The binder covered a surface where the two ends of the target chain come together with neighboring helices, mixing aromatic and aliphatic side chains with charged ones. The target was an antitoxin Xre/MbcA/ParS-like toxin-binding domain-containing protein from Paenibacillus, possibly just one domain of it, and the binder was an 89-residue minibinder. All structures and effects described here came from computational prediction, and none was confirmed by experiment.

Target sequence: MELDVFLKAYKEENWKDYLEFCRGANVDYKTQLGEITLPEDIAVVLCYRFGENEATKWLHKQVPALGNIQPKELLSNERGQNILRAVLMRLPD

Starting binder sequence: GKEELRNSVQKVIEVFKELLKEKEEEGDEEAELNVLSLKESIKKLKKFKNEKNITEESVLQIIIRQKPFLKANGLKTSEVLIEEVKKYQ

The two are predicted to dock like this:
């Protein structure tokens, strides 16, 4: 799957709605997971989906849906961050 | 009993299978992304349905997540999800 498909499918409106749902679950989150610094919105959703420990592990895995890159590699710029937001909304919940 | 819990999960699986069939017919890039996401969700829900330690709380938590998931992906939701959540609240 090419990463650009996720970016084309990314809709900020949907992300904001999903983020609001995740905040309402009141799950603990951290913006610093080991050496990785996360934007706050991504940290909320990621920790909601995985919990802190599994979120950290997932960020370091080579994920097939991402072309076997590590999700942490997407954090380096705004484009990658939006791809990551789109991916987080589409992972099986 | 656990049979009722598994039936609730199966109803959610059927909602997702209907959506999958619709998206397979549409064929655009977003539909293809939805096909992949729905197939993986169905696989995960089937695995969850067959867990030995399935509980009311675990079923509630898995179902309550599905409506936001569908909305985030621009997919139609179903009243079936609302009805199944009500059973366990």
């Amino acid at each position: 799957m090419e990463l650009d498909v996720f970016l084309k499918a990314y809709k900020e409106e949907n992300w904001k709605d999903y983020l609001e749902f995740c905040r309402g679950a009141n799950v603990d989150y951290k913006t610093q997971l080991g050496e990785i610094t996360l934007p706050e919105d991504i940290a909320v959703v990621l920790c909601y989906r995985f919990g802190e420990n599994e979120a950290t592990k997932w960020l370091h895995k080579q994920v097939p849906a991402l072309g076997n890159i590590q999700p942490k590699e997407l954090l380096s710029n705004e484009r990658g961050q939006n791809i990551l937001r789109a991916v987080l909304m589409r992972l099986p919940d | 009993g656990k049979e009722e819990l598994r039936n609730s999960v199966q109803k959610v699986i059927e909602v997702f299978k209907e959506l999958l069939k619709e998206k397979e017919e549409e064929g655009d890039e977003e539909a293809e992304l939805n096909v992949l996401s729905l197939k993986e969700s169905i696989k995960k829900l089937k695995k969850f349905k067959n867990e030995k330690n399935i509980t009311e709380e675990s079923v509630l938590q898995i179902i309550i997540r599905q409506k936001p998931f569908l909305k985030a992906n621009g997919l139609k939701t179903s009243e079936v999800l609302i009805e199944e959540v009500k059973k366990y609240q």

In the starting model, the binder's second helix lay against the target's N-terminal residues, including M1, V5, F6 and K8, and reached across to R90 and P92. Its third helix met target N14, Y18, F21, Y48 and the C-terminal stretch from M89 to D93. Each mutant was made from, and compared with, the best design up to that point, called the parent.

## Mutant 1: P68→V

The swap P68→V, in the binder's third helix, was predicted to be beneficial. Valine packed against target Y18 and F21, as proline had, while binder E29 and E30 gained contacts with target V5 and A9. Valine may have helped by keeping a compact hydrophobic group on the aromatic rings while restoring the backbone NH that proline lacks. This mutant became the parent.

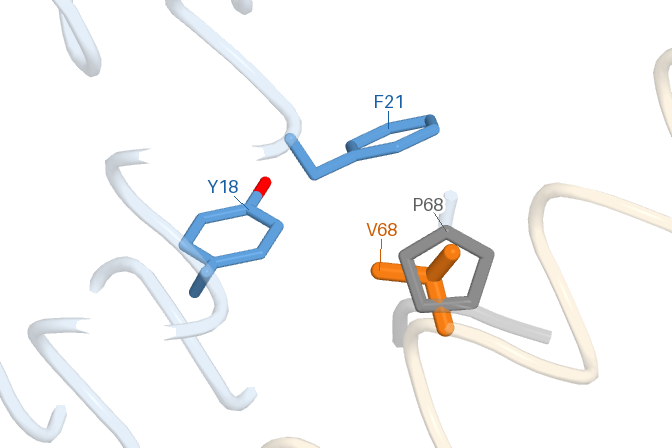
P68→V beside target Y18 and F21, with the old side chain in gray, the new one in orange and target residues in blue. Here and below, any dashes link polar atoms that lie close in one sampled model; the description keeps to bonds found in a majority of the models.

## Mutant 2: E29→V and R65→Y

Together, E29→V in the second helix and R65→Y in the third were computed to be strongly unfavorable. V29 still touched target V5 but could not form glutamate's salt bridge with K8. Y65 gave up arginine's salt bridge to target D93, instead hydrogen bonding to Y18 and packing on Y18, F21 and Y48. Binder Q66 also lost its hydrogen bond to the D93 backbone. The new aromatic contacts apparently did not repay the polar losses, though neither swap could be blamed alone.

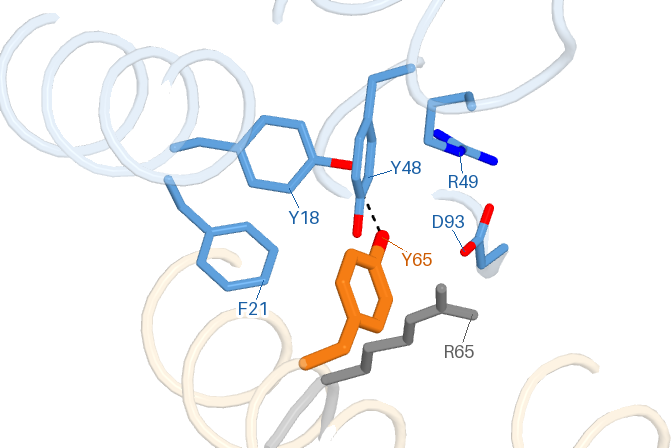
R65→Y with target Y18, F21, Y48, R49 and D93.

## Mutant 3: Q66→A

For Q66→A, the predicted effect was strongly negative. Glutamine had reached from the third helix to hydrogen bond with the backbone of target D93, whereas alanine made no lasting contact. The bond from binder K44 to the backbone of target P92 disappeared too, suggesting that Q66 helped hold the target's tail in place.

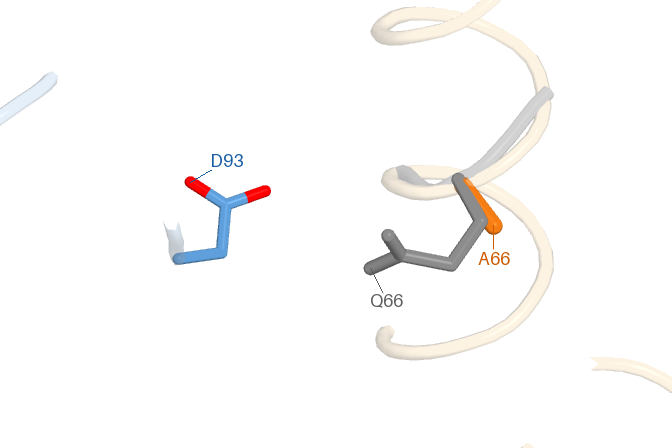
Q66→A next to target D93.

## Mutant 4: Q66→I and F69→H

The third-helix pair Q66→I and F69→H was predicted to be highly deleterious. The model could no longer place the binder reliably, so the new contacts were unknown. Isoleucine could not have supplied glutamine's hydrogen bond to target D93, and histidine offered a smaller, more polar ring where phenylalanine had packed against target R90. Since losing Q66 had already been costly by itself, the result said little about histidine.

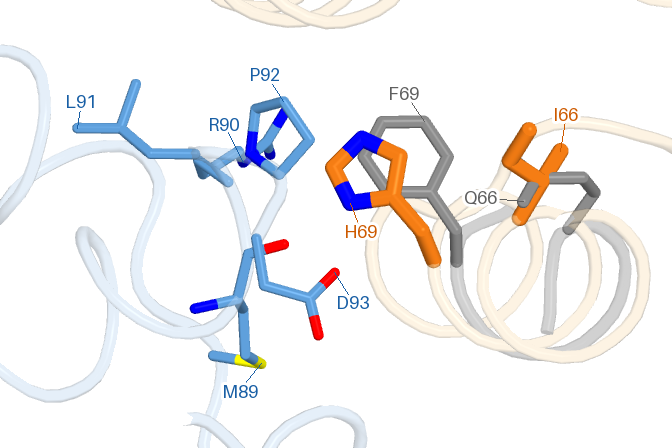
F69→H and Q66→I with the target stretch from M89 to D93.

## Mutant 5: E29→T

E29→T was computed to be unfavorable. Like valine before it, threonine stayed against target V5 but lost the salt bridge with K8, and binder E30 slipped off target A9. With only one residue changed, this pointed more directly to the value of a long acidic side chain facing the target's lysine.

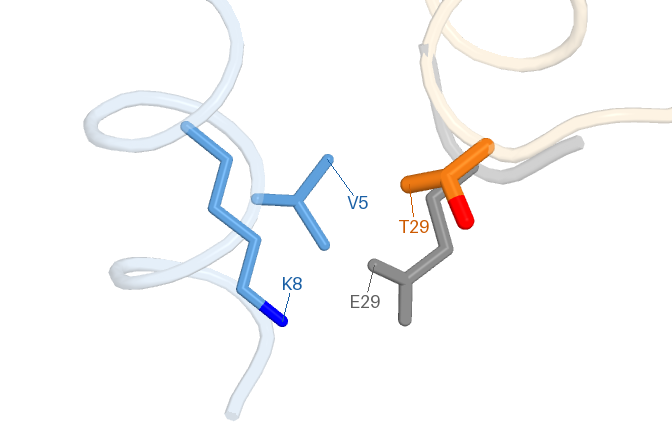
E29→T beside target V5 and K8.

## Mutant 6: R65→Q

Making R65→Q had a large negative predicted effect. Arginine had packed against target D93 and paired with its negative charge, while the shorter, neutral glutamine only grazed target Y48. Binder Q66 again lost its bond to D93, and E29 and E30 lost their packing on the target's first helix. R65 thus seemed to support its neighbor's hold on the tail as well as making its own contact.

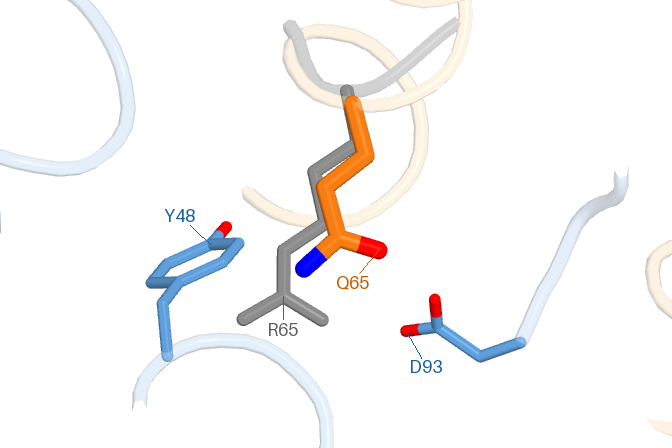
R65→Q with target Y48 and D93.

## Mutant 7: V35→I and I64→T

Combining V35→I in the second helix with I64→T in the third was predicted to be markedly deleterious. Position 35 had no persistent target contact with either residue. I64 had packed on target F21, and the smaller, more polar threonine did not. Other losses included the salt bridge from binder K71 to target D17. Uncovering F21 was the likelier cause, but an effect of I35 on the binder's own packing could not be excluded.

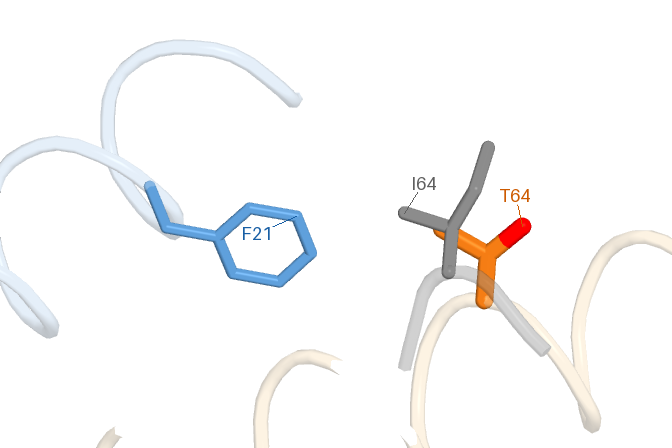
I64→T near target F21.

## Mutant 8: S37→Y and E40→D

The second-helix swaps S37→Y and E40→D were jointly computed to be very unfavorable. Serine's hydrogen bond to the backbone of target R90 gave way to tyrosine packing on L91 and P92. D40 still touched target P92, as glutamate had, and binder F69 gained contact with that proline while K44 lost it. A bulky ring may have crowded the tail, although the shortening at position 40 could also have contributed.

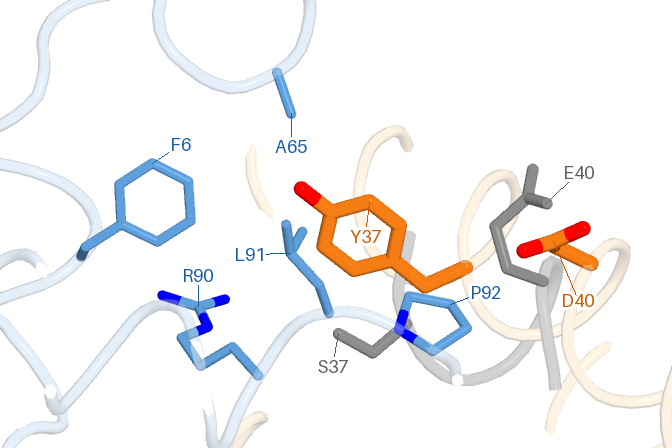
S37→Y and E40→D with target F6, A65, R90, L91 and P92.

## Mutant 9: A72→P

The predicted effect of A72→P was sharply negative. Alanine in the third helix had nestled against target Y18 and M89 and hydrogen bonded to N14 through its backbone. Proline kept none of this, and the binder shifted, with its E57 meeting target Y48 while K44 and R65 lost contacts with the tail. Proline probably distorted a stretch of helix that needed to lie close to the target.

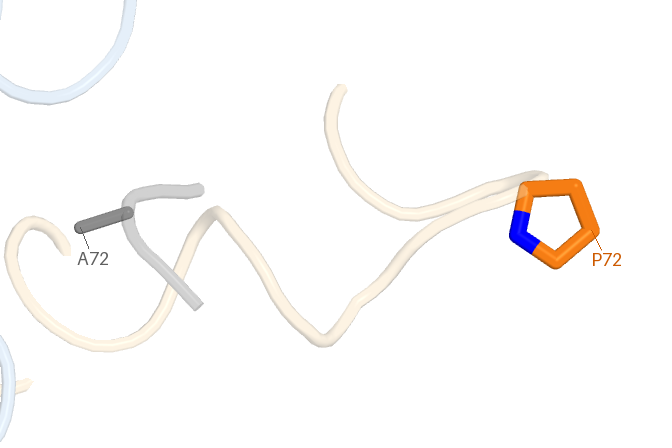
A72→P, with the old binder laid onto the new pose and no target residue near enough to be drawn.

## Mutant 10: L33→K

L33→K, in the second helix, was predicted to be severely deleterious. Leucine had sat among target V5, F6 and R90, bridging the two ends of the target chain. With lysine, no trustworthy binding arrangement emerged. A positive charge would be expected to fit poorly between hydrophobic side chains and an arginine.

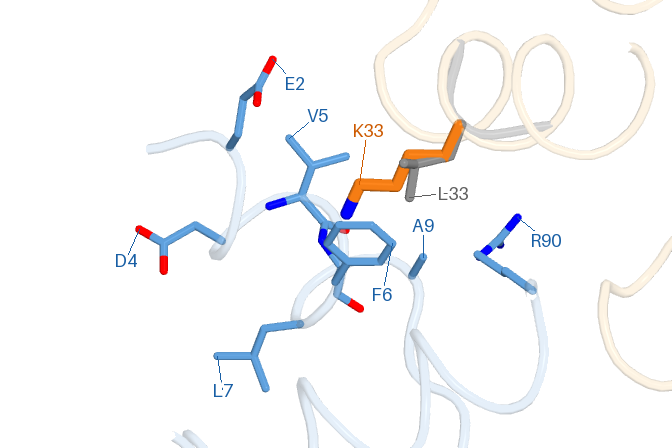
L33→K laid onto the earlier design's pose, with target residues including V5, F6, A9 and R90.

## Mutant 11: N34→D

One position along, N34→D was computed to be favorable. Asparagine's hydrogen bond to target R90 became a salt bridge, and binder S37 gained a hydrogen bond to the same arginine. Aspartate likely helped by adding a complementary charge with almost no change in shape. Binder E30 lost its contact with target A9, which was evidently affordable. This mutant became the parent, carrying V68 and D34.

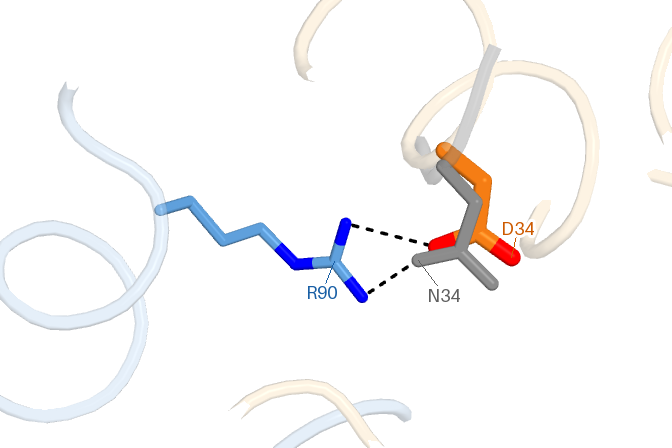
N34→D facing target R90.

## Mutant 12: V68→L

V68→L had a strongly negative predicted effect. Leucine packed on target Y18 and F21 just as valine had, so the local contacts did not explain the drop. The losses lay at the tail, where binder K44 and Q66 gave up their hydrogen bonds to the backbone of target P92 and D93. The longer side chain may have altered how the third helix was seated.

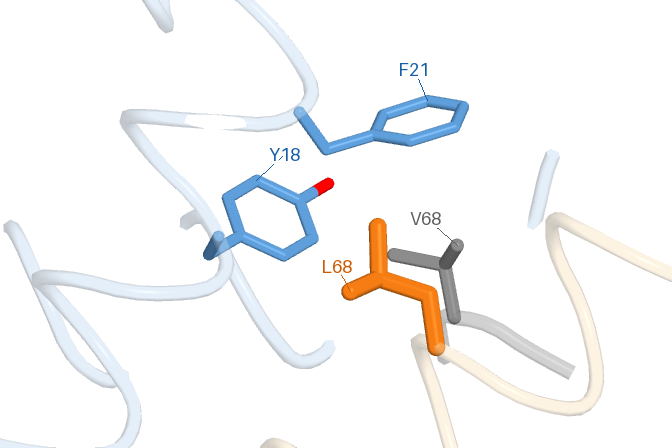
V68→L against target Y18 and F21.

## Mutant 13: L33→Y

The swap L33→Y was computed to be highly unfavorable. As with lysine, the binder could not be positioned with any certainty once leucine's packing on target V5, F6 and R90 was disturbed. Both replacements were longer and had polar tips, suggesting that this site required a nonpolar side chain of about leucine's size.

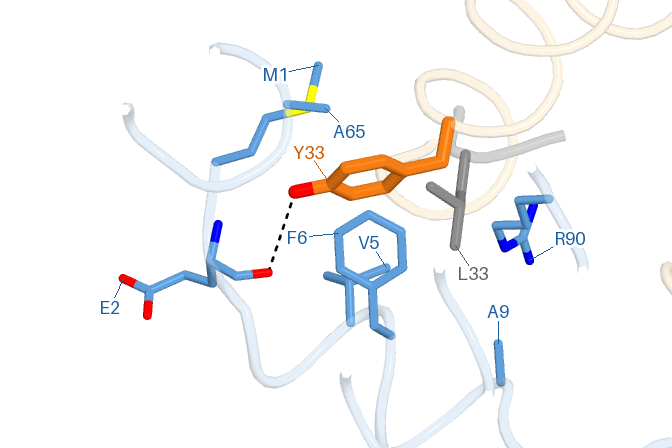
L33→Y with target M1, E2, V5, F6, A9, A65 and R90.

## Mutant 14: L36→I

L36→I, in the second helix, was predicted to be essentially neutral. Leucine had packed on target M1, which isoleucine only brushed, and binder S37 lost its hydrogen bond to target R90. Neither contact appeared decisive here, perhaps in the case of M1 because chain ends are often mobile. The parent kept its leucine.

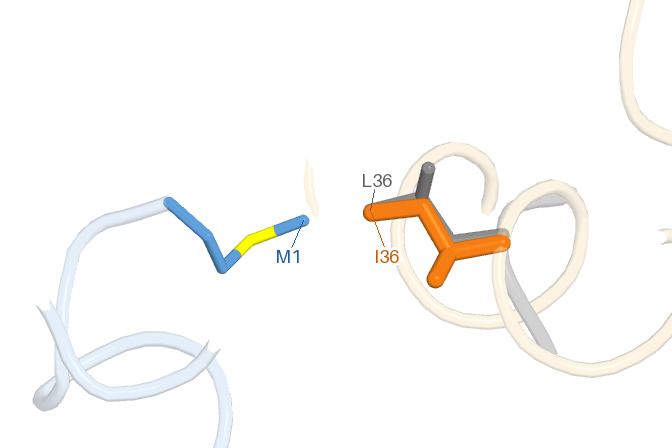
L36→I next to target M1.

## Mutant 15: L36→E and K44→F

For L36→E with K44→F, both in the second helix, the predicted effect was positive. E36 made only glancing contact with target M1, where leucine had packed. F44 gave up lysine's hydrogen bond to the backbone of target P92 but kept the packing on P92 and D93. Aromatic rings often sit well against proline, which offered a plausible explanation, though neither swap was tested separately. Both were carried into the new parent.

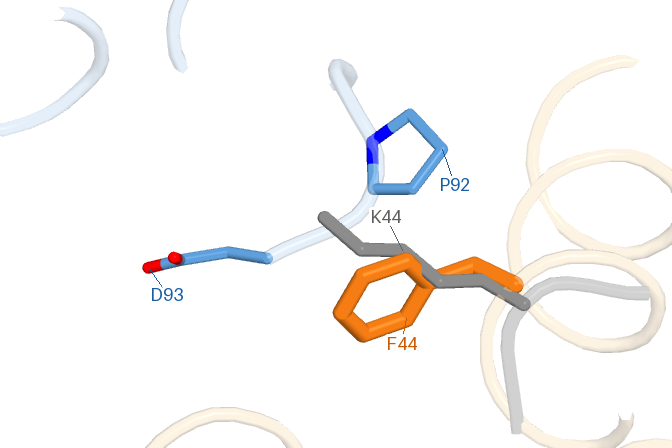
K44→F beside target P92 and D93.

## Mutant 16: D34→W and E36→A

D34→W and E36→A together were predicted to be strongly deleterious. Tryptophan packed against target R90 in place of aspartate's salt bridge, and alanine lost the faint contact with target M1. Binder L33 came away from R90, S37 bonded to that residue's backbone instead, and E29 lost its salt bridge with target K8. Trading charge for bulk beside R90 seemed the more probable cause, although the pairing left this unproven.

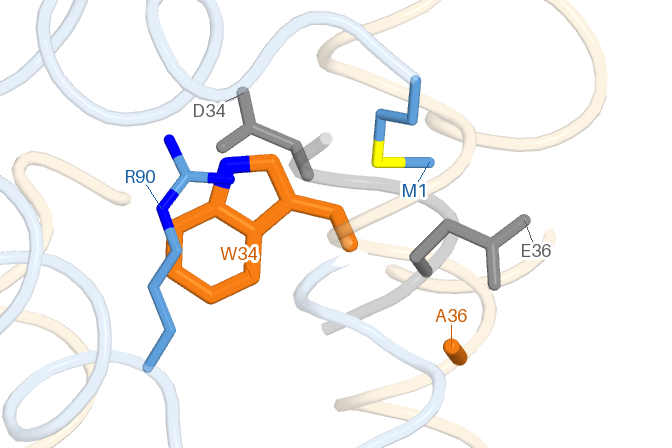
D34→W and E36→A with target M1 and R90.

## Mutant 17: R65→L and A72→I

In the third helix, R65→L plus A72→I was computed to be unfavorable. In this parent, R65 packed on target D93 without a salt bridge, and leucine kept that contact while adding F21. I72 retained alanine's backbone bond to target N14 and its packing on Y18 and M89. However, binder Q66 lost its bond to D93, as it had with every replacement of R65. That loss may have explained the result, though extra bulk at position 72 could have shared the blame.

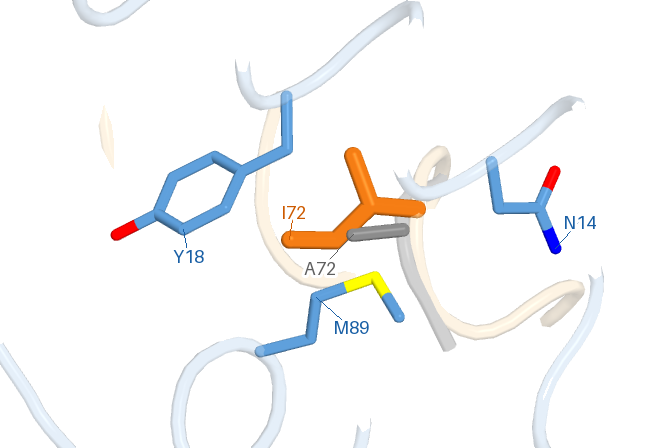
A72→I among target N14, Y18 and M89.

## Mutant 18: V68→Y

V68→Y was predicted to be deleterious. Tyrosine touched target F21 but no longer Y18, and binder K71 lost its salt bridge with target D17. Both larger residues tried here fell short of valine, consistent with a site suited to a compact side chain. Size alone did not set the penalty, since leucine had cost its parent more.

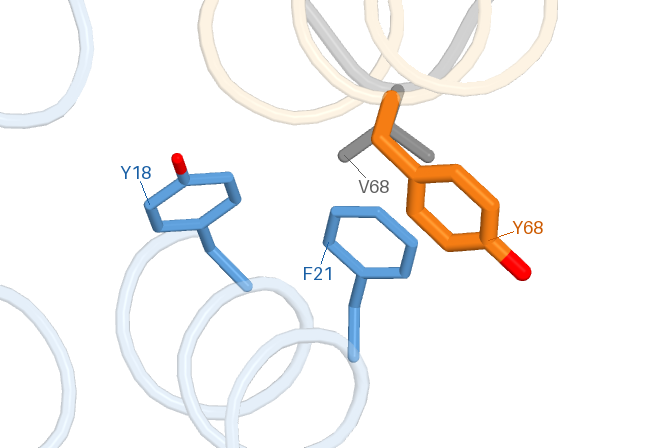
V68→Y with target Y18 and F21.

## Mutant 19: E30→S

The predicted effect of E30→S, in the second helix, was about neutral. Glutamate had formed salt bridges with target K11 and R90 in the starting model, but in this parent it merely skimmed V5, K8 and A9. Serine had no consistent contact, so there was apparently little to lose. The parent was retained.

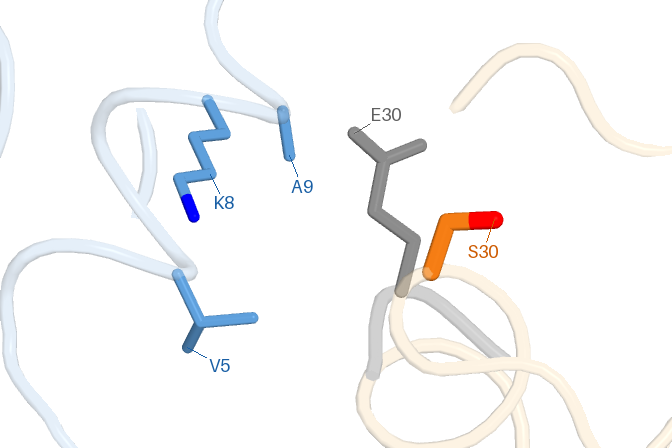
E30→S near target V5, K8 and A9.

## The resulting design

The best design was mutant 15, which carried N34→D, L36→E, K44→F and P68→V. It was computed to be far more favorable than the start, and its interface was predicted with confidence.

Final binder sequence: GKEELRNSVQKVIEVFKELLKEKEEEGDEEAELDVESLKESIKFLKKFKNEKNITEESVLQIIIRQKVFLKANGLKTSEVLIEEVKKYQ

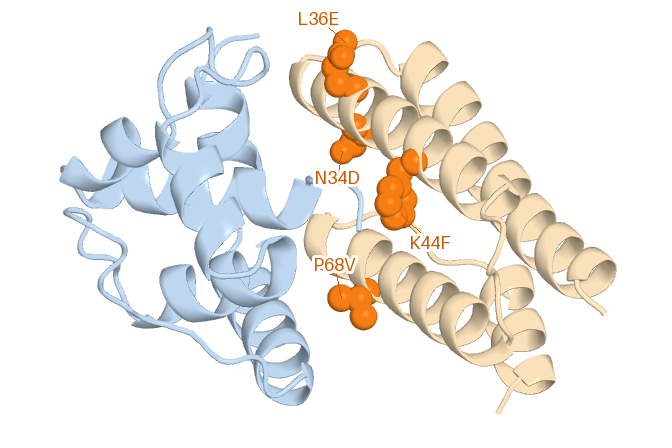
The whole final complex, with the target in pale blue, the binder in pale orange and the side chains that differ from the start as orange spheres.

## What the predictions favored

The predictions favored a binder that surrounded target R90 and held the tail beyond it. Binder L33 filled the space between R90 and target M1, V5 and F6, and it tolerated neither lysine nor tyrosine. A short acid at binder position 34 paired with R90, while S37 and N73 hydrogen bonded to it and F69 packed against it, although those three were never changed on their own. At the tail, the models preferred binder Q66 for its bond to the D93 backbone, with R65 beside it. Binder E40 and F44 covered target P92, with the caveat that F44 arrived together with E36.

On the target's aromatic patch, the favored side chains were nonpolar and modest in size: V68 against Y18 and F21, I64 against F21, and A72 against Y18 and M89, with its backbone bonded to N14. The evidence was clearest for V68. Around the edge, binder E29 was preferred opposite target K8, despite lying near the like-charged target E2, and binder K71 paired with target D17. Binder positions 30 and 36 appeared the most forgiving.

The predictions argued against proline at binder positions 68 and 72, larger side chains at 68, and removing the polar groups at 29, 65 and 66. Mutants that brought large rings to 34, 37 or 65 also fared poorly, though each carried a second swap. On this surface, added packing generally failed to compensate when the modelled hold on R90 and the tail was disturbed.